Side-chain substitutions in a nanobody against Gb from Venturia

A helical tyrosine, with two phenylalanines close by, is the landmark of this site on Gb, a protein from Venturia (the sequence used may be just one domain). Glutamines and lysines surround this aromatic patch. The binder was a 126-residue nanobody, numbered sequentially rather than by an antibody scheme. The structures and binding effects below are plausible, but all were computed and none was measured.

Target sequence: MSIQEKYDDAYKNAKNLKGGDQQDQLDFYGWAKVASGADFAEAKRPGGFDFQGKYKYGAWEKVVMAGLSKERAQEEYVKRFEELKNKHGLKA

Starting nanobody: QVQLVESGGGLVQAGGSLRLSCAASGNILRNSAMGWYRQTPGSQRELVATIEIENGRIAGNTNYVDSVKGRFTISGDNAKNTVYLQMSSLKPEDTAVYYCNLIQFFFLDDRTIDYWGQGTQVTVSS

Here is the predicted structure of the unmutated complex.
């Protein structure tokens, strides 16, 4: 399978992981924004009461500042997905 | 899975002070928010103040509605998982049932879960 195909499968199934923590969810979010080709220069800064947006913006920014390409972000996503699947399993 | 228990409400004369407490227990996610809302009969619940929980700690990052700025202070005690609302210079229009709220964030599916306490009555007499 190509990296794109592996990524698409991981992305579809991430919500079915039986484990992982909030930081794993944020890491997945940041990698997915870059993997989808979203432009961080156009990202809207969250308002003062938008706490969920604050965490998401920070997670996306982290991946952008690390300089990850689209393909590298897909690879990191798949790697973490497989690690969590091996450790915790998937739901039906 | 989260329980919130408010206390500290009561009757107070205008100009007086009260401190509300909200003890949180259960499985609280590391990145959440707590706050106070208030409601009078026939009205919608109104936001009063919020405080962030960041990396498992009640942080100093706070927000207030304009009508309470300078009079109310929200704070936390991490050892007790408790949030406080210090209310000063109370006015009859502050009379309401005060509710504690905790909101937890999920980032794969963009949902949130809100938890509410039972409420505590604050009555400010003129």
């Amino acid at each position: 399978m190509s990296i794109q195909e592996k990524y698409d499968d991981a992305y579809k199934n991430a919500k079915n992981l039986k484990g992982g923590d909030q930081q794993d969810q944020l890491d997945f979010y940041g990698w997915a924004k870059v993997a989808s080709g979203a432009d961080f220069a156009e990202a809207k800064r969250p308002g003062g009461f938008d706490f969920q947006g604050k965490y998401k913006y920070g997670a996306w920014e982290k991946v952008v500042m690390a300089g990850l390409s689209k393909e590298r972000a897909q690879e990191e996503y798949v790697k973490r997905f497989e690690e969590l699947k091996n450790k915790h399993g998937l739901k039906a | 899975q989260v329980q919130l228990v408010e206390s500290g409400g009561g009757l107070v004369q205008a100009g007086g002070s009260l401190r509300l407490s909200c003890a949180a227990s259960g499985n609280i996610l590391r990145n959440s928010a707590m706050g106070w809302y208030r409601q009078t009969p026939g009205s919608q619940r109104e936001l009063v103040a919020t405080i962030e929980i960041e990396n498992g700690r009640i942080a100093g990052n706070t927000n207030y509605v304009d009508s309470v700025k300078g009079r109310f202070t929200i704070s936390g005690d991490n050892a007790k998982n408790t949030v406080y609302l210090q209310m000063s210079s109370l006015k009859p229009e502050d009379t309401a049932v005060y509710y504690c709220n905790l909101i937890q964030f999920f980032f794969l599916d963009d949902r949130t879960i809100d938890y509410w306490g039972q409420g505590t009555q604050v009555t400010v007499s003129s």

In the starting model, the binder's CDR1 lay against target Q22 and that tyrosine, Y55. CDR2 and nearby framework residues covered target F49, F51 and K54, while CDR3 spanned the helices carrying Q25 and Q52. Every substitution was made in the binder, on the current lead, which was initially the starting design.

1. For the F105N and F106N variant, predicted affinity fell sharply relative to the starting design. In CDR3, F105 had rested against target F51, Q52 and Y55 and hydrogen-bonded through its backbone to Q22, while F106 had made a backbone hydrogen bond to Q52. The variant could not be placed on the target with confidence, so its contacts are unknown. Small, polar asparagine is probably a poor replacement for a ring in an aromatic patch, although either substitution could have been responsible.

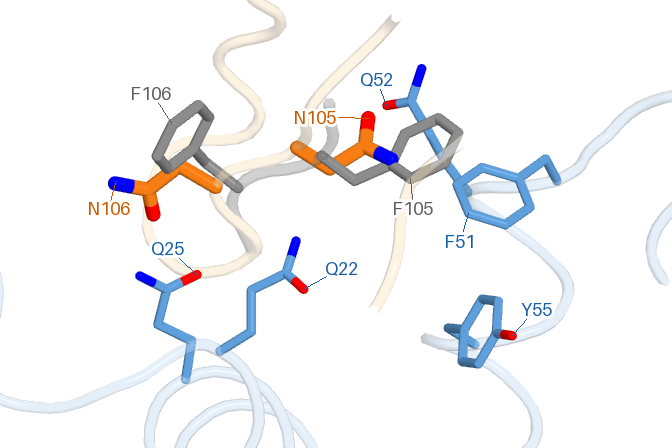
F105N and F106N near target Q22, Q25, F51, Q52 and Y55, with old side chains in gray, new ones in orange and target residues in blue. Only one of the repeated predictions is pictured each time, with dashes for its possible hydrogen bonds; some don't hold up in repeat predictions, and the text doesn't count them.

2. L29P with T112P brought a steep predicted decline from the current lead. L29 in CDR1 had leaned on target Q22, which proline only grazed, and CDR3 position 112 just brushed target Q52 before and after. Binder R30 and N31 each lost a hydrogen bond to Q22, and binder T50 came off target F51. Proline restricts the backbone and has no amide hydrogen, so it may have bent one or both loops out of register.

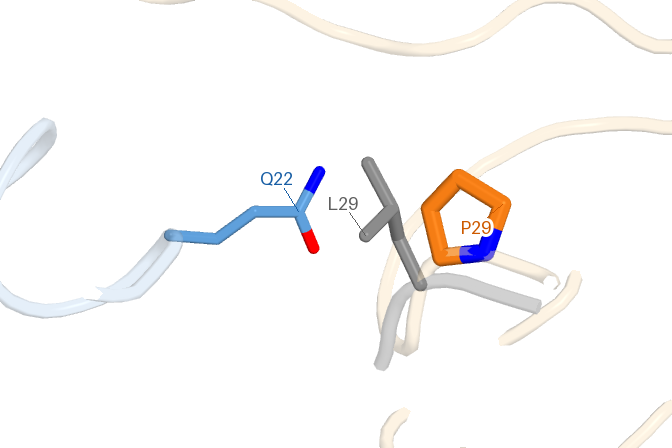
L29P beside target Q22.

3. F105L and D110K, compared with the current lead, produced looser predicted binding. Leucine at 105 kept the backbone bond to target Q22 and the contacts with F51 and Y55, but no longer reached Q52. D110, also in CDR3, had formed a salt bridge with target K56, whereas lysine only skimmed Q52. Elsewhere, binder T50 gained contact with target F49, and binder I53 lost its backbone bond to Y55. The smaller side chain and the reversed charge are both plausible costs.

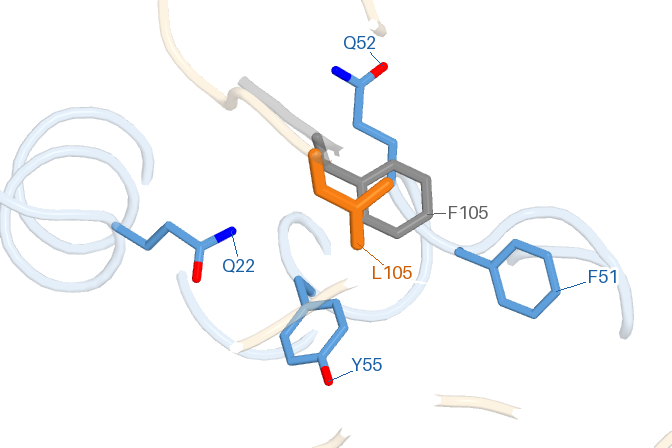
F105L among target Q22, F51, Q52 and Y55.

4. With N31L and D114H, predicted affinity rose, and this variant became the current lead. In CDR1, leucine gave up asparagine's side-chain hydrogen bond to target Q22 but kept the backbone bond and the packing against Q22 and Y55. Binder I53 lost its backbone bond to Y55. Leucine is shaped much like asparagine and should be cheaper to strip of water, which may suit a place beside a tyrosine ring. CDR3 position 114 had no lasting target contact in either form, though an indirect contribution cannot be excluded.

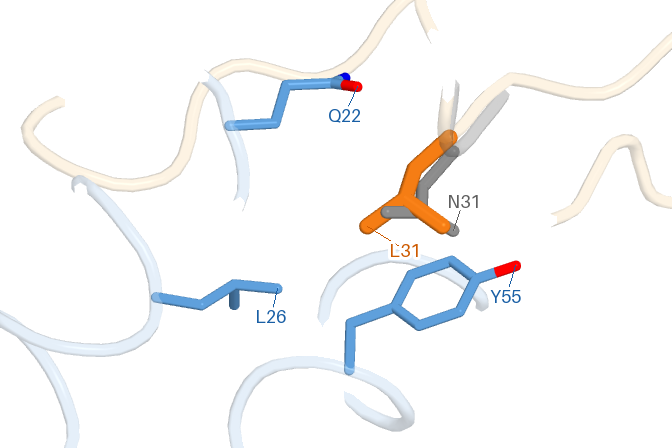
N31L with target Q22, L26 and Y55.

5. Pairing F107L with L108F meant a large predicted decline from the new lead. F107 had been the best-connected residue of CDR3, touching target Q22, Q25, L26, Q52, Y55 and K56. Leucine kept the backbone bond to Q25 but let go of Q22, Q52 and Y55. Phenylalanine at 108 retained target A14, Q25 and F28 and added K15. Contacts shifted elsewhere too, with new backbone bonds to target Y55 but binder F106 losing its bond to Q52. Leucine seems too small to bridge both helices, although the larger ring at 108 may also have hurt.

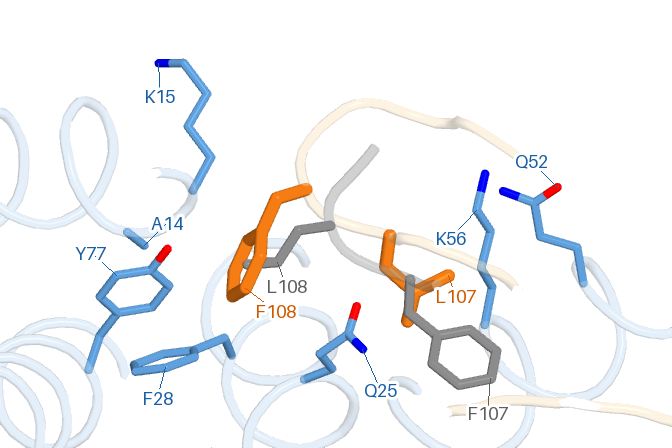
F107L and L108F with target A14, K15, Q25, F28, Q52, K56 and Y77.

6. R30K and D110E gave predicted binding roughly equivalent to that of the current lead, and were not kept. CDR1 position 30 bonded to target Q22 through its backbone, which lysine did just as arginine had. Glutamate at 110 preserved the salt bridge with target K56, whose flexible side chain can presumably accommodate a slightly longer acid.

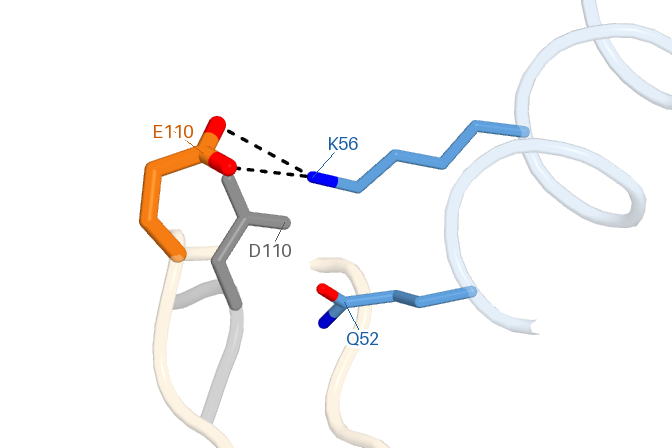
D110E near target Q52 and K56.

7. For the L31V and F106W variant, predicted affinity dropped far below the current lead. L31 had sat against target Q22 and Y55, and F106 had supplied a backbone bond to Q52, but no reliable pose emerged for the variant. Valine is shorter than leucine and branches next to the backbone, while tryptophan needs more room than phenylalanine. Either might have upset the fit.

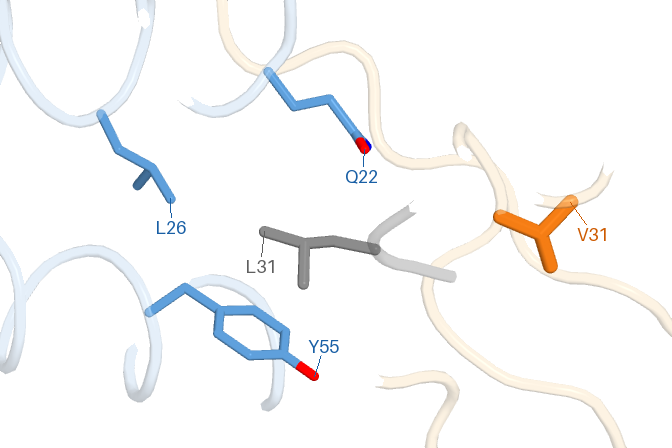
L31V with target Q22, L26 and Y55, the variant overlaid on the earlier design's pose.

8. L31G plus I103T was predicted to be a major step down from the current lead. Glycine lost the backbone bond to target Q22 and the contact with Y55, leaving only a faint touch on Q22. CDR3 position 103 made no consistent target contact as either residue. Binder R30 found the backbone of target G20 and binder E52 met Y55, but binder L29 left Q22 and F106 lost its bond to Q52. Removing the side chain at 31 probably let CDR1 slip, and threonine may have weakened the loop's internal support.

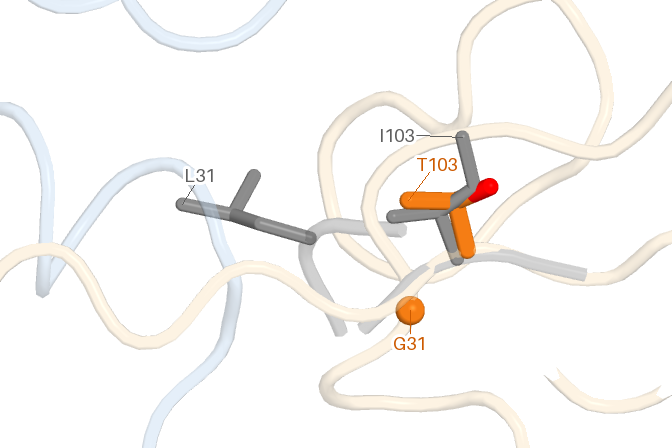
L31G and I103T, with the old binder overlaid on the new pose and no target residue near enough to draw.

9. L31I and A33F, compared with the current lead, produced much looser predicted binding. Isoleucine hardly met target Q22, losing both the backbone bond and the contact with Y55. Phenylalanine at CDR1 position 33 reached target Y55 as well as F51, which alanine had already touched. Binder R30 traded its bond to Q22 for one to target G20, binder S32 picked up Q22, and binder L29 and T50 lost their packing. The bulky ring may have pushed CDR1 aside, or isoleucine's early branch may have fitted poorly.

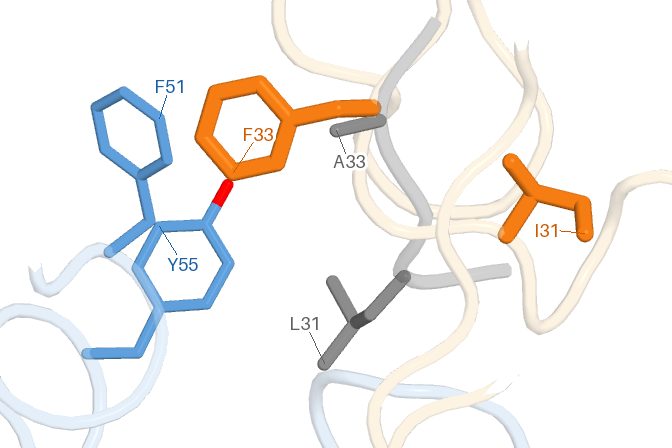
L31I and A33F with target F51 and Y55, the old binder overlaid on the new pose.

10. With F107L and L108D, predicted affinity fell a long way. Leucine at 107 touched only target Q25, L26 and Y29, and the backbone bond to Q25 was gone. Aspartate at 108 held no stable contact, abandoning target A14, Q25 and F28, and binder E54 lost its salt bridge to target K54. A short, charged side chain is probably ill suited to the largely nonpolar surface that leucine had covered, but F107L confounds the comparison.

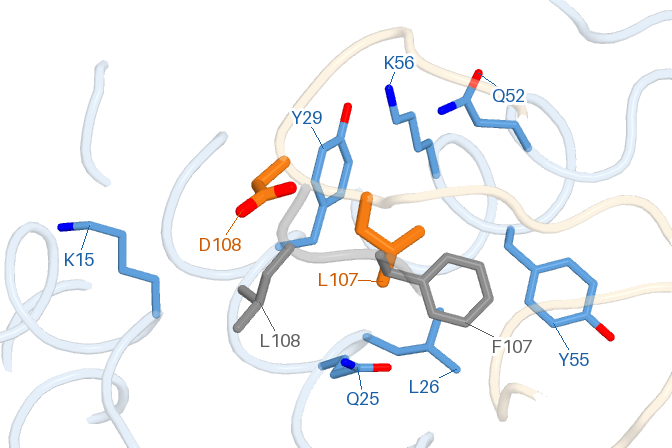
F107L and L108D with target K15, Q25, L26, Y29, Q52, Y55 and K56.

11. T50H with R111H showed no real departure from the current lead in predicted affinity, so the lead stood. Histidine at CDR2 position 50 lost threonine's contact with target F51, while histidine at CDR3 position 111 kept the backbone bond to target Q52. Unless the two effects cancelled, neither original side chain was contributing much.

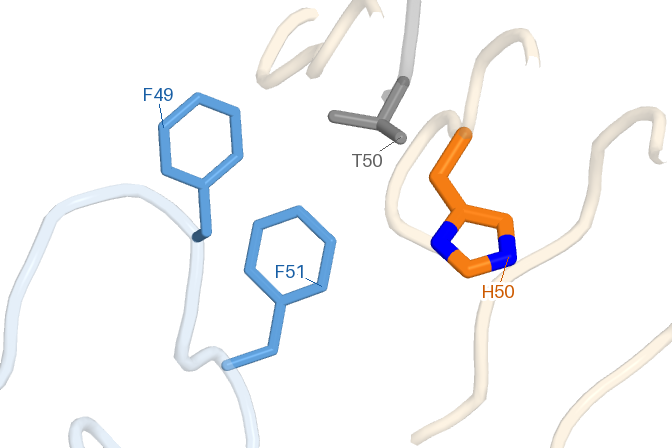
T50H near target F49 and F51.

12. E54R and G56S produced tighter predicted binding than the current lead, and both were carried forward. In CDR2, E54 had formed a salt bridge with target K54, and arginine put a positive charge near that lysine instead. Binder position 56 stayed clear of the target, and binder T50 lost contact with target F51. These contacts do not explain the gain. Serine may have steadied the loop, and an exposed salt bridge can be worth little in water.

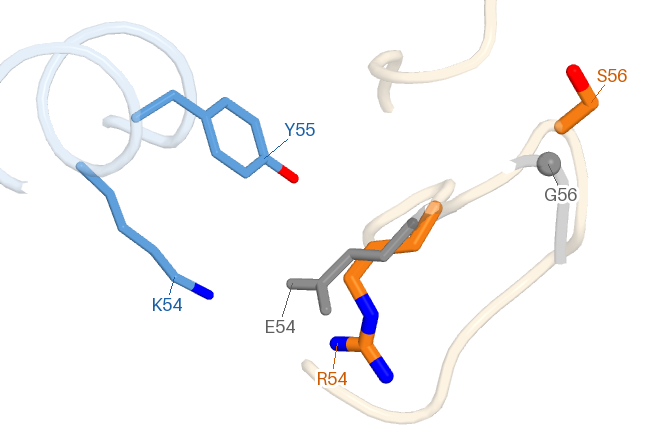
E54R and G56S near target K54 and Y55.

13. For the F107L and L108R variant, predicted affinity fell heavily relative to the new lead. Leucine at 107 kept target Q25, Y55 and K56 and added Y29, but lost Q22, L26 and Q52. Arginine left the A14 and F28 patch to lie against target Y11 and bond to its backbone, ending up near the like charge of target K15. Binder L29 and L31 lost contacts with Q22, and binder E52 lost its salt bridge to target K54. F107L had now accompanied a large decline with three different partners, which casts suspicion on it without isolating it.

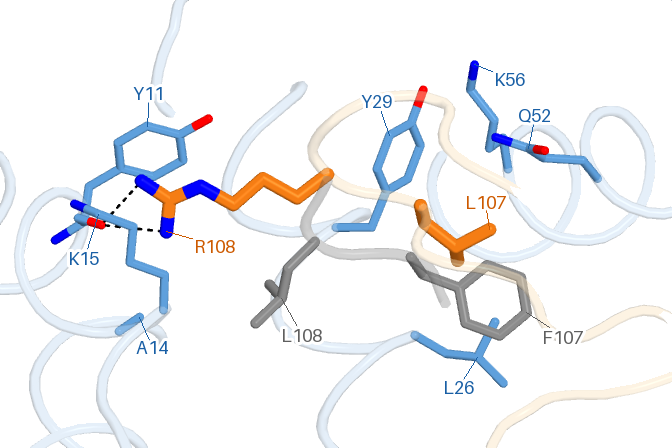
F107L and L108R with target Y11, A14, K15, L26, Y29, Q52 and K56.

14. L29E combined with L108F led to a pronounced predicted decline from the current lead. Glutamate still lay against target Q22, and phenylalanine again added target K15 to A14, Q25 and F28. The only packing lost was that of binder L31 on Q22. So small a change hardly accounts for the result, though partly burying an acid or crowding position 108 could be costly.

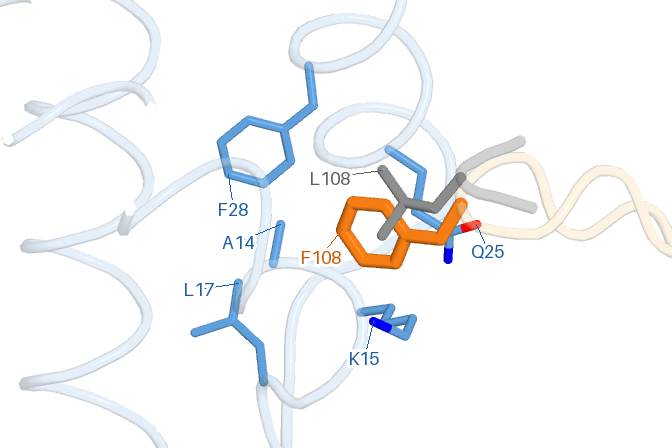
L108F with target A14, K15, L17, Q25 and F28.

15. L31F and D110P, compared with the current lead, produced far weaker predicted binding. No trustworthy pose was found, so the fate of L31's contacts with target Q22 and Y55, and of D110's salt bridge to target K56, is unknown. Phenylalanine may have been too large for leucine's place, while proline removed the charge and could have distorted CDR3.

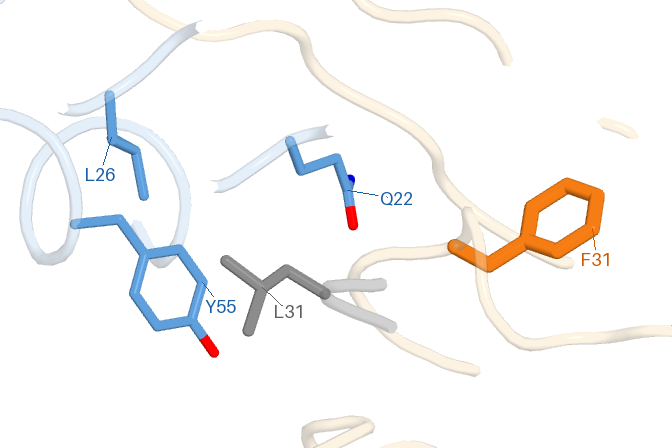
L31F with target Q22, L26 and Y55, the variant overlaid on the earlier design's pose.

16. For the A33V and R54N variant, predicted affinity rose, and it took over as the lead. Valine kept alanine's contact with target F51, and asparagine removed the positive charge near target K54 without making a lasting contact of its own. Binder T50 now lay against target F49 and F51, and binder D110 gained a hydrogen bond to Q52. Binder L31 stopped packing against Q22, and binder N63 and R111 lost their bonds to target G48 and Q52, respectively. A snugger fit at F51 and relief of repulsion are both reasonable explanations.

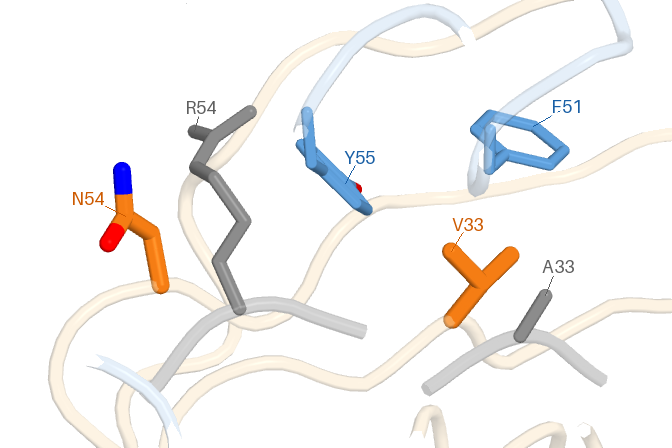
A33V and R54N near target F51 and Y55.

That variant was the best overall, carrying N31L, A33V, E54N (by way of arginine), G56S and D114H. It was predicted to bind far better than the start, with a confidently modelled interface.

Final nanobody: QVQLVESGGGLVQAGGSLRLSCAASGNILRLSVMGWYRQTPGSQRELVATIEINNSRIAGNTNYVDSVKGRFTISGDNAKNTVYLQMSSLKPEDTAVYYCNLIQFFFLDDRTIHYWGQGTQVTVSS

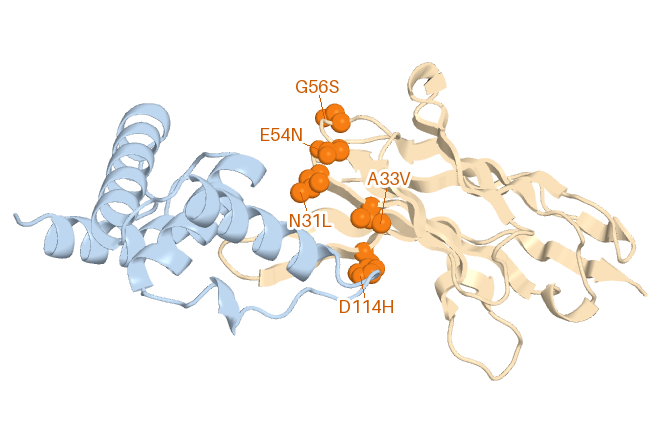
The whole final complex, with the target in pale blue, the binder in pale orange and side chains that differ from the start as orange spheres.

Because the substitutions came in pairs, the preferences at single positions are inferences. The predictions favor a CDR3 with phenylalanine at 105 against target F51 and Y55, another at 107 spanning the Q25 and Q52 helices, and leucine at 108 over target A14 and F28. They also favor keeping F106 and an acid at 110, either aspartate or glutamate, facing target K56. In CDR1, they favor leucines at 29 and 31, backbone hydrogen bonds from 30 and 31 to target Q22, and a small nonpolar residue such as valine at 33 against F51. Binder E52 stayed paired with target K54 in the final model, whereas binder position 54 needed no salt bridge and did well as neutral asparagine.

The predictions argue against shrinking the CDR3 rings, placing charges at 29 or 108, or reversing the charge at 110. Prolines in the contact loops, large rings at 31, 33 or 108, and glycine, valine or isoleucine at 31 also appeared only in variants predicted to bind much more weakly.